Scientist: The target is FAD:protein FMN transferase from Bacillales: MNKHSKCFQMMGTIINLCIYHENGDYLLNQAHSILRKFESRYTINKAYSELIEVNQNSGIQAVTVGEDLYDLVKLGKEVSINSNGIFNIAIGPLVKLWNIGFKNARLPSKKEIRDCLSLINPQKIELNDSQHSIHLMKMGMAIDLGAIAKGYFADQLKQFFTEHGVKNGLIDLGGNVLSIGSSPVQRDGYWHVGIQNPFKSRGNIIGVVLTKDRSVVTSGIYERYFHQENNTYHHILDSKTGYPLENDIASVTIISDNSVAGEIWTTLGFADLANISIKRLNAEKNIEGIIIAKDGKMFVTSGLMADHSVDTEQASKFLYI

The starting minibinder is: MSKSSNFKIILVWPEPDGKLKYRLKGLTKEERKELKEIVDKYNNGEIDEKEVWKQVIEFIDSL

The two are predicted to dock like this:
Amino acid sequence: MNKHSKCFQMMGTIINLCIYHENGDYLLNQAHSILRKFESRYTINKAYSELIEVNQNSGIQAVTVGEDLYDLVKLGKEVSINSNGIFNIAIGPLVKLWNIGFKNARLPSKKEIRDCLSLINPQKIELNDSQHSIHLMKMGMAIDLGAIAKGYFADQLKQFFTEHGVKNGLIDLGGNVLSIGSSPVQRDGYWHVGIQNPFKSRGNIIGVVLTKDRSVVTSGIYERYFHQENNTYHHILDSKTGYPLENDIASVTIISDNSVAGEIWTTLGFADLANISIKRLNAEKNIEGIIIAKDGKMFVTSGLMADHSVDTEQASKFLYI
Amino acid sequence: MSKSSNFKIILVWPEPDGKLKYRLKGLTKEERKELKEIVDKYNNGEIDEKEVWKQVIEFIDSL
Repeated sequence: MNKHSKCFQMMGTIINLCIYHENGDYLLNQAHSILRKFESRYTINKAYSELIEVNQNSGIQAVTVGEDLYDLVKLGKEVSINSNGIFNIAIGPLVKLWNIGFKNARLPSKKEIRDCLSLINPQKIELNDSQHSIHLMKMGMAIDLGAIAKGYFADQLKQFFTEHGVKNGLIDLGGNVLSIGSSPVQRDGYWHVGIQNPFKSRGNIIGVVLTKDRSVVTSGIYERYFHQENNTYHHILDSKTGYPLENDIASVTIISDNSVAGEIWTTLGFADLANISIKRLNAEKNIEGIIIAKDGKMFVTSGLMADHSVDTEQASKFLYI
Repeated sequence: MSKSSNFKIILVWPEPDGKLKYRLKGLTKEERKELKEIVDKYNNGEIDEKEVWKQVIEFIDSL
């Protein structure tokens, strides 16, 4: 009965917010304003933002930014260092160089790539907690938050809604799905989150995750690419080589307590061959994962295995597609 | 959440031979039987891919 929803375009995607609350339209309007404020600080696709100012001052000076942007960059730097660059917020120069997903995409020269590798070191991001200032220590450095920002903002919206008495809802930021509490419209009380088949058009699923109060994030490689010299290049870049990742993974889906962890772990789940990456995901206590390989095989973490425990063997006995 | 978290999952995917397989967690014996019957109709050639997915989604919505 008290269902309210709002759909709009922002952050290069379609955003769908659905909440159950007496004052839902008012809260959805406030949530829209919150997202607008976040976007104004982090976007790199407009003439000005706080993040653009940080990037333009690389090698020159520190820039003081709003607390939300500062906290996001601090988290991103920590994850970038701890993952040895598998996740890397300093990847901006390389993303710009490849330009995948835009009409001017091209294969950079080996020299261009090599020169960019010197500009993507997250250790060269200098932070000052007391001033909330960010200094990119080398001219030409640039921060790109595209791998983490939607998850962070989804978590901030959930906190906002929860603090204002929303007990049930669904936050969908371009397919990054975060639920609030139980579903009041499903008989089992679970939110039903579809998993996209990475080999078919949008709307074709390969499974459903039934969750309460959880994040479900999927990342796939087939969304943006171009062809040159008989090679296919896609938008997931390897910080170590400067080239698109070479592995056997088509998509990674992460189920987690919050959406920012989902963003981080989908990226980390792409780091290696599917049979190795699934073991890395399975070692993490607070997530579950689904990897779909390019050959159609499906790998799942132990918490997604059948209830009846018919077979105790793990990844080598997992589901194949 | 722990690795033995309290959520449900329904995975239904095609194998290279065109048959559908499934993996289920958190469903009752009756619910598992119902889904098996739907998948068997497709694997036996009684319904096509569009119809099997329609019935799987209707089954999920009935939970």

Colleague: All structures and binding effects here are computed predictions, not laboratory measurements.

Scientist: What does F7Y/W13Y do in the binder's first strand?

Colleague: The mutant ranks about the same as the start, which stays in place. Y7 keeps target T211, I255 and E288 but loses L304. Y13 still lies against target I206 and M298, exchanging L319 for F318.

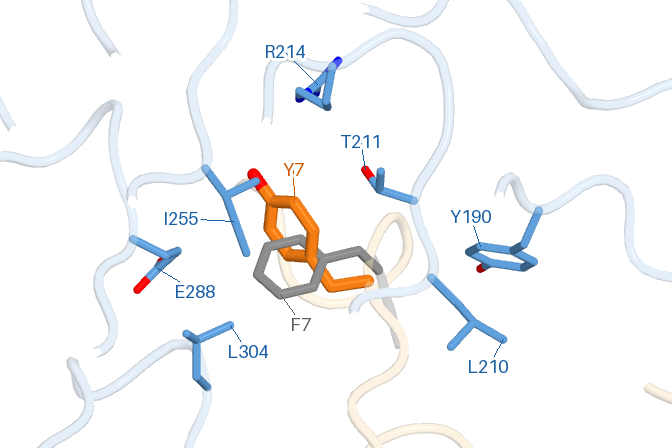
F7Y near target T211, I255 and L304, with the old side chain gray, the new one orange and target residues blue. The close-ups each come from a single predicted structure, whose polar contacts are dashed; the text follows the consensus of the predictions, so the two can differ.

Scientist: What about F7M?

Colleague: Predicted binding is essentially unchanged, so it is not kept. Methionine retains target T211, I255 and L304 and trades E288 for V209, suggesting that this mostly hydrophobic patch needs no aromatic ring.

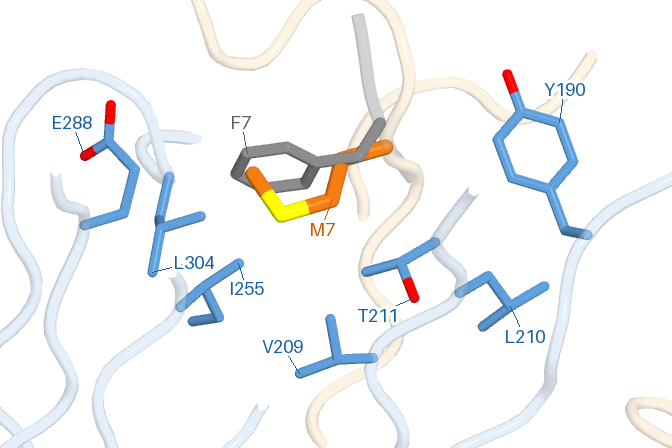
F7M beside target V209, T211, I255 and L304.

Scientist: And K3G, in the binder's N-terminal loop?

Colleague: It ties with the start and is dropped. Glycine gives up lysine's hydrogen bonds to the backbone of target N282, E284 and I287. Binder M1 gains backbone bonds to target K285 and I287, which may compensate.

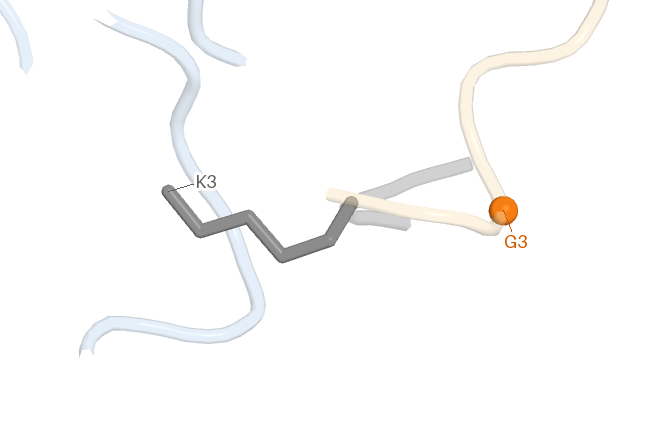
K3G, with the old binder laid onto the new pose and no target residue near enough to draw.

Scientist: How does K3R compare?

Colleague: It also ranks level, so the start remains. Arginine preserves the charge but makes no lasting target contact, so lysine's bonds appear dispensable.

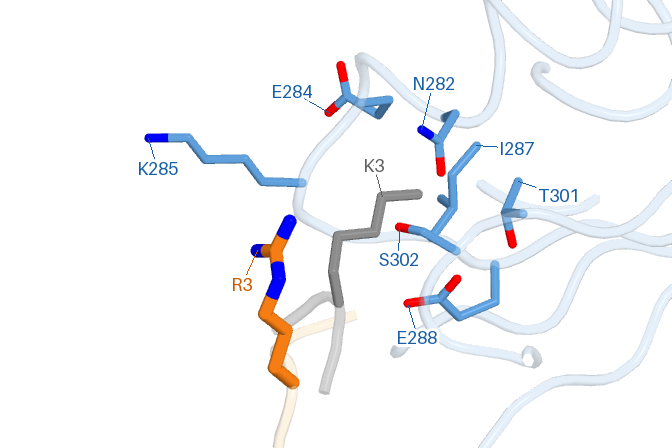
K3R with target N282, E284 and I287.

Scientist: What happens with I10F/P16K?

Colleague: It ranks far worse and is discarded. Binder I10 pairs its backbone with target V208 and rests against L210, while P16, in a binder loop, has no steady partner. The mutant cannot be placed reliably on the target. A bulky ring might disturb the strand pairing, or losing proline might alter the loop.

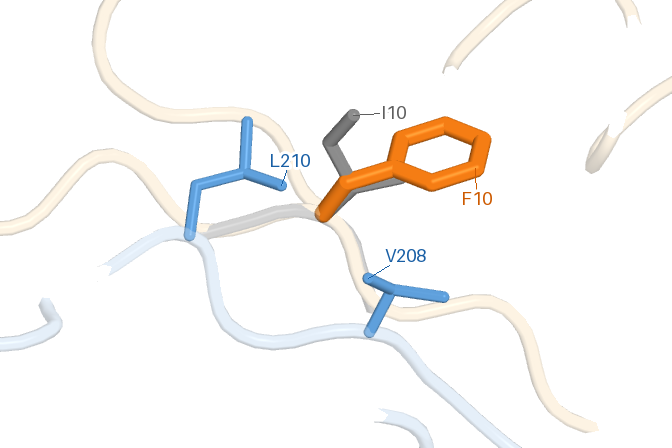
I10F beside target V208 and L210.

Scientist: What does S4F do in the N-terminal loop?

Colleague: Predicted binding is stronger, making this the best design so far. Serine has no stable contact, whereas phenylalanine settles against target R214, I255, S256, N286, I287 and E288. The ring probably helps by covering unused surface, since even polar residues offer carbon atoms to pack against.

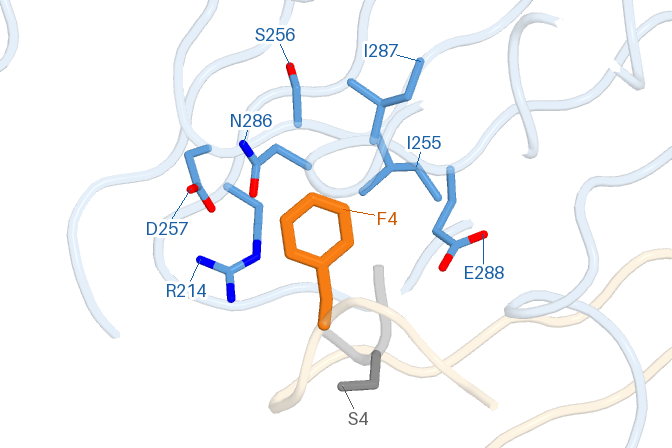
S4F among target R214, I255, N286 and E288, with the old binder laid onto the new pose.

Scientist: Building on that, what about F4V/K8H/L11I?

Colleague: This underperforms in silico and is set aside. The smaller V4 loses target S256. H8 exchanges a salt bridge to target D188 for a hydrogen bond to Y190, and I11 keeps target I290 and M298. Reduced packing or the missing charge pair could be responsible, but neither is isolated.

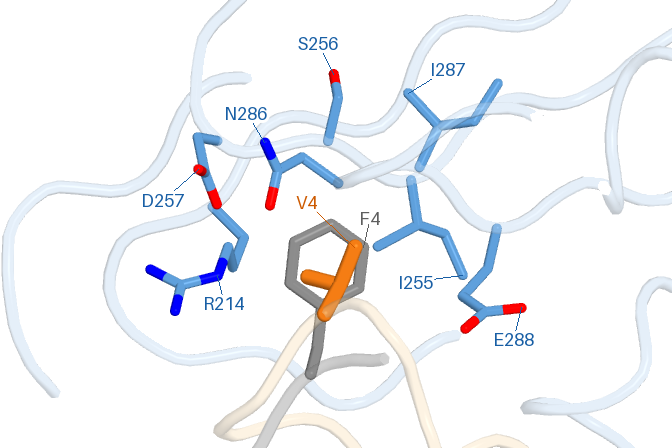
F4V near target R214, I255, S256 and E288.

Scientist: And I60L, in the binder's second helix?

Colleague: Predicted binding is far weaker, so isoleucine stays. I60 sits against target H192 and V208, and the mutant has no dependable bound arrangement. The contacts do not explain so large an effect from shifting a side-chain branch.

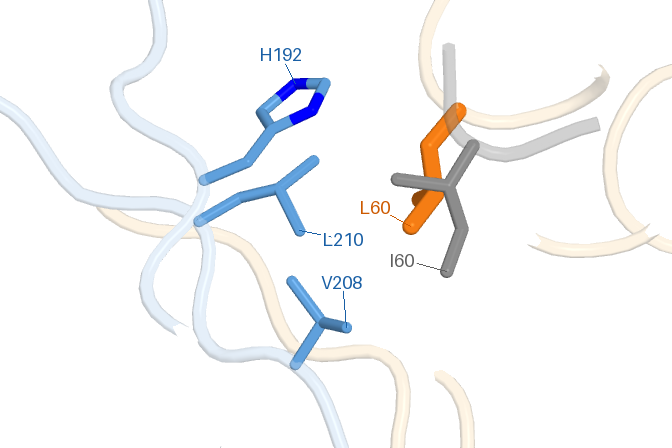
I60L near target H192, V208 and L210.

Scientist: How does L11M/K21F/R32Y fare?

Colleague: It matches the best design so far and is not adopted. M11 adds target I195, I206 and G207. On the second strand, F21 reaches target Q314 to S316 and L319, and in the first helix Y32 meets target V310 and Q314. Losses elsewhere, including binder K8's salt bridge to target D188, may cancel the extra packing.

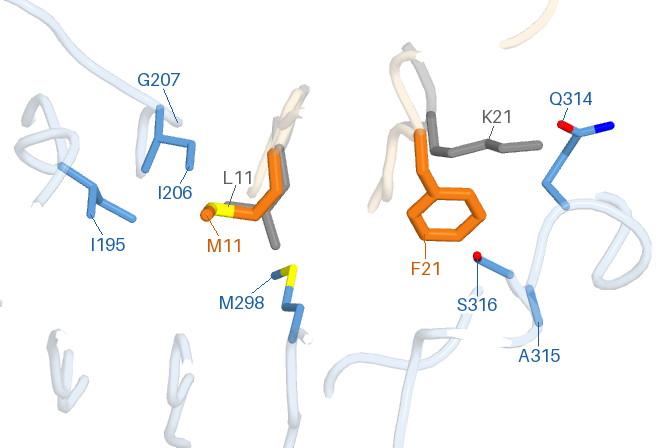
L11M/K21F with target I195, I206, M298 and Q314.

Scientist: What about K3S/P14D?

Colleague: The pair ranks worse and is dropped. S3 replaces lysine's contacts around target N282 to E288 with a backbone bond to R214. D14, on the first strand, loses proline's light touch on target I206. Since the other replacements at position 3 are neutral, P14D is the likelier cause, though those mutants lack F4.

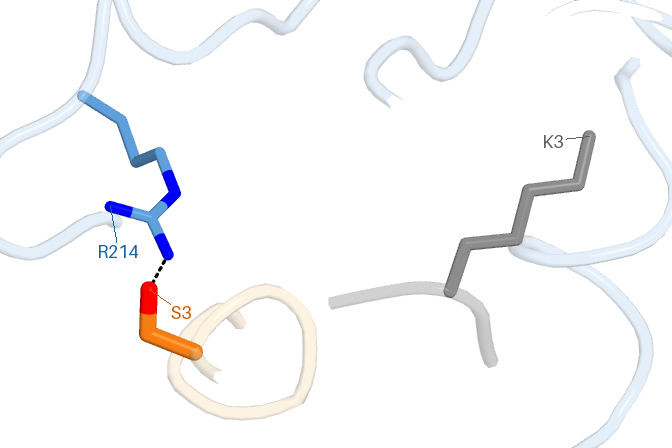
K3S near target R214, with the old binder laid onto the new pose.

Scientist: And K29R, in the first helix?

Colleague: The ranking barely moves, and lysine stays. K29 only grazes target E313 and arginine finds no steady partner, as expected of a peripheral position.

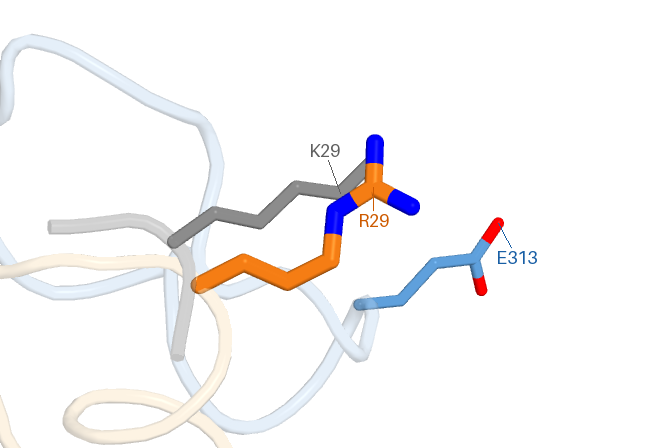
K29R near target E313.

Scientist: What does F7L do?

Colleague: It outperforms the best design so far in silico and is kept alongside F4. Leucine retains target I255 but loses T211 and L304, while binder N6 gains a backbone hydrogen bond to target T211 and contact with K212. The smaller side chain may let the adjoining loop settle closer.

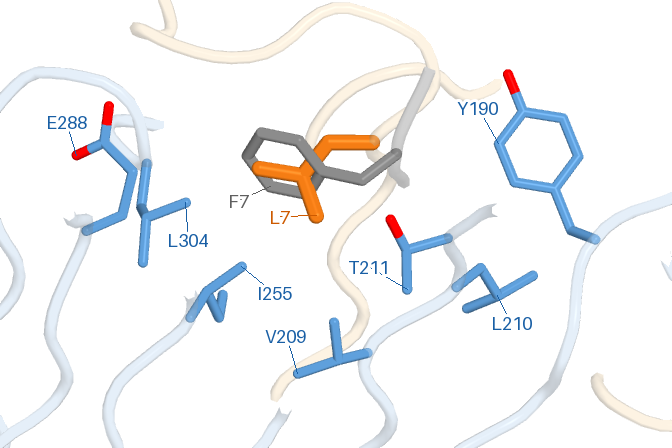
F7L beside target T211, I255 and L304.

Scientist: How about R23L/K25Y, on the second strand?

Colleague: Predicted binding is stronger, and both carry forward. L23 contacts target M298 in place of arginine's V300, A306 and F318. Y25 trades a salt bridge with target D307 for packing against L304 and D307. Uncharged side chains may suit this largely nonpolar surface, though neither replacement can be credited alone.

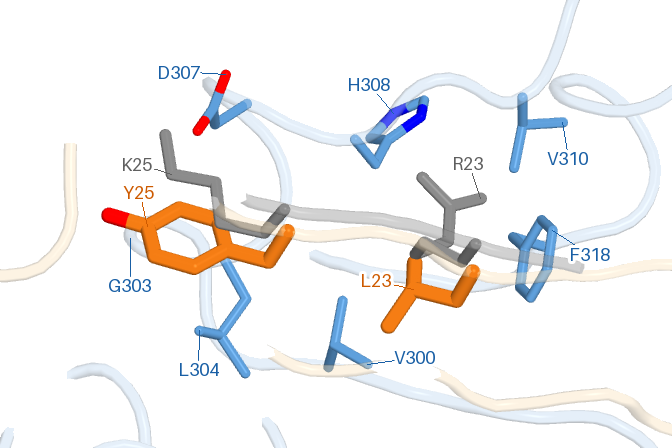
R23L/K25Y with target V300, L304, D307 and F318.

Scientist: What comes of I10L/W13K/D61N?

Colleague: It ranks better and becomes the best design so far. L10 preserves the backbone bond to target V208. K13 loses tryptophan's contact with target I206 and bond to G296, but lies against M298 and F318, plausibly through its hydrocarbon stem. N61, in the second helix, brushes target Q186 as well as H192. These contacts do not show which replacement helps.

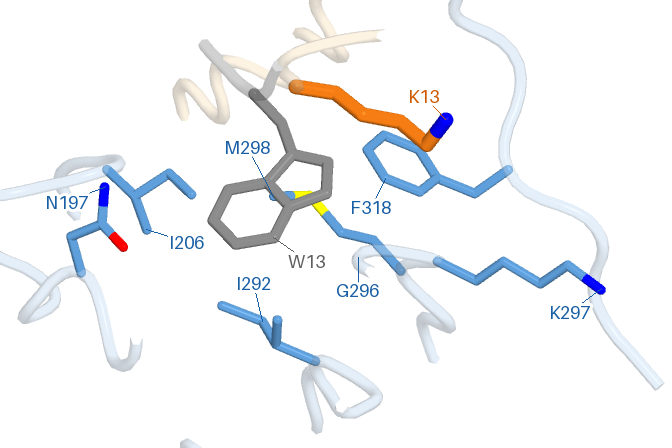
W13K near target I206, G296, M298 and F318.

Scientist: And N6D, in the N-terminal loop?

Colleague: Predicted binding holds steady, so asparagine remains. Both residues touch target K212 and bond to T211 through their own backbone, which probably makes the added charge unimportant.

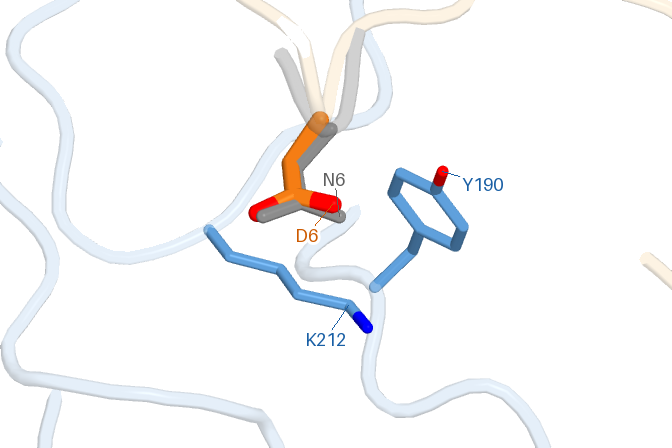
N6D beside target Y190 and K212.

Scientist: What happens with K21A/I60L?

Colleague: This mutant outperforms the best design so far in silico, and both replacements are kept. A21 touches target K317, where lysine has no steady contact, perhaps because of charge repulsion. L60 keeps target V208, gains L210 and loses a backbone bond to H192, while binder K8 regains its salt bridge to target D188. I60L alone ranks far worse in the earlier design, so its effect seems to depend on A21 or the intervening replacements.

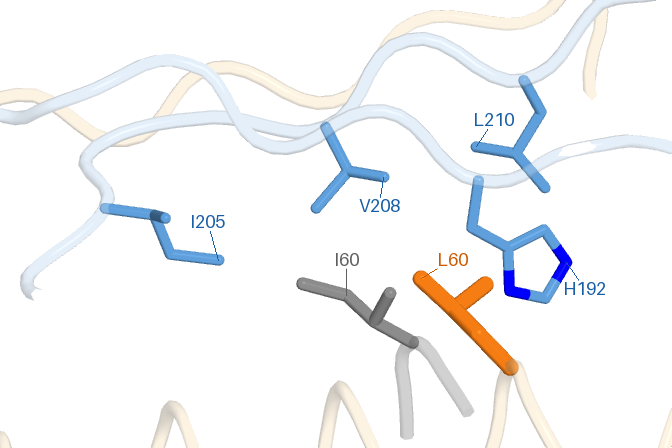
I60L with target H192, I205, V208 and L210.

Scientist: What about L24H/N61E/L63Y?

Colleague: It ranks far worse and is rejected. On the second strand, H24 skims target L304 and D311 instead of V310. E61 loses asparagine's hydrogen bond to target H192. The terminal Y63 keeps its backbone bond to target R187, but binder S62 loses its own. A loosened helix end may contribute, though the cause is not isolated.

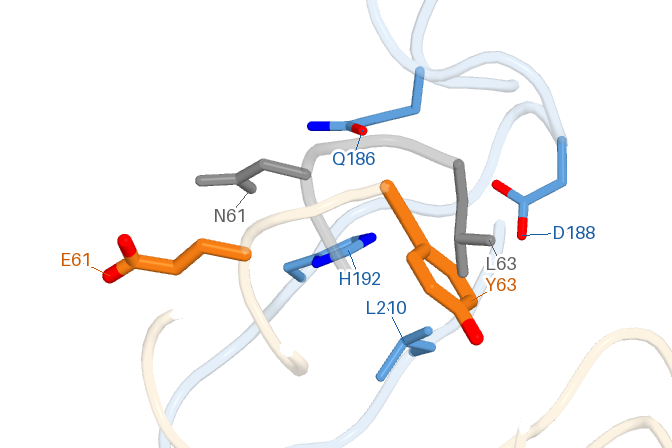
L63Y/N61E near target Q186, D188, H192 and L210.

Scientist: Which design is best overall?

Colleague: The one carrying S4F/F7L/I10L/W13K/K21A/R23L/K25Y/I60L/D61N ranks far better than the start, with a confidently predicted interface. Its sequence is: MSKFSNLKILLVKPEPDGKLAYLLYGLTKEERKELKEIVDKYNNGEIDEKEVWKQVIEFLNSL

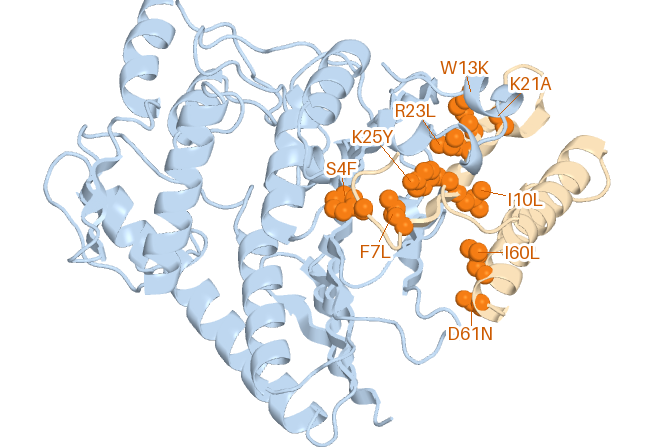
The final complex, with the target pale blue, the binder pale orange and side chains that differ from the start as orange spheres.

Scientist: So what does this target want from a binder?

Colleague: The predictions favor a strand whose residues 8, 10 and 12 pair backbones with target L210, V208 and I206. Binder W53 covers target I205 to G207, while binder K8 and E49 form salt bridges with target D188 and K200. The clearest side-chain preferences are phenylalanine at binder position 4 and leucine at 7, both against target I255.

Combined replacements also support leucine at 10, lysine at 13, alanine at 21, uncharged packing residues at 23 and 25, and asparagine at 61 beside target H192. Position 60 takes an aliphatic side chain against target V208, though leucine suits only some backgrounds.

The predictions disfavor the combinations I10F/P16K, F4V/K8H/L11I, K3S/P14D and L24H/N61E/L63Y. That suggests caution about crowding the paired strand, removing prolines, shrinking residue 4 or disturbing the C-terminal hydrogen bonds.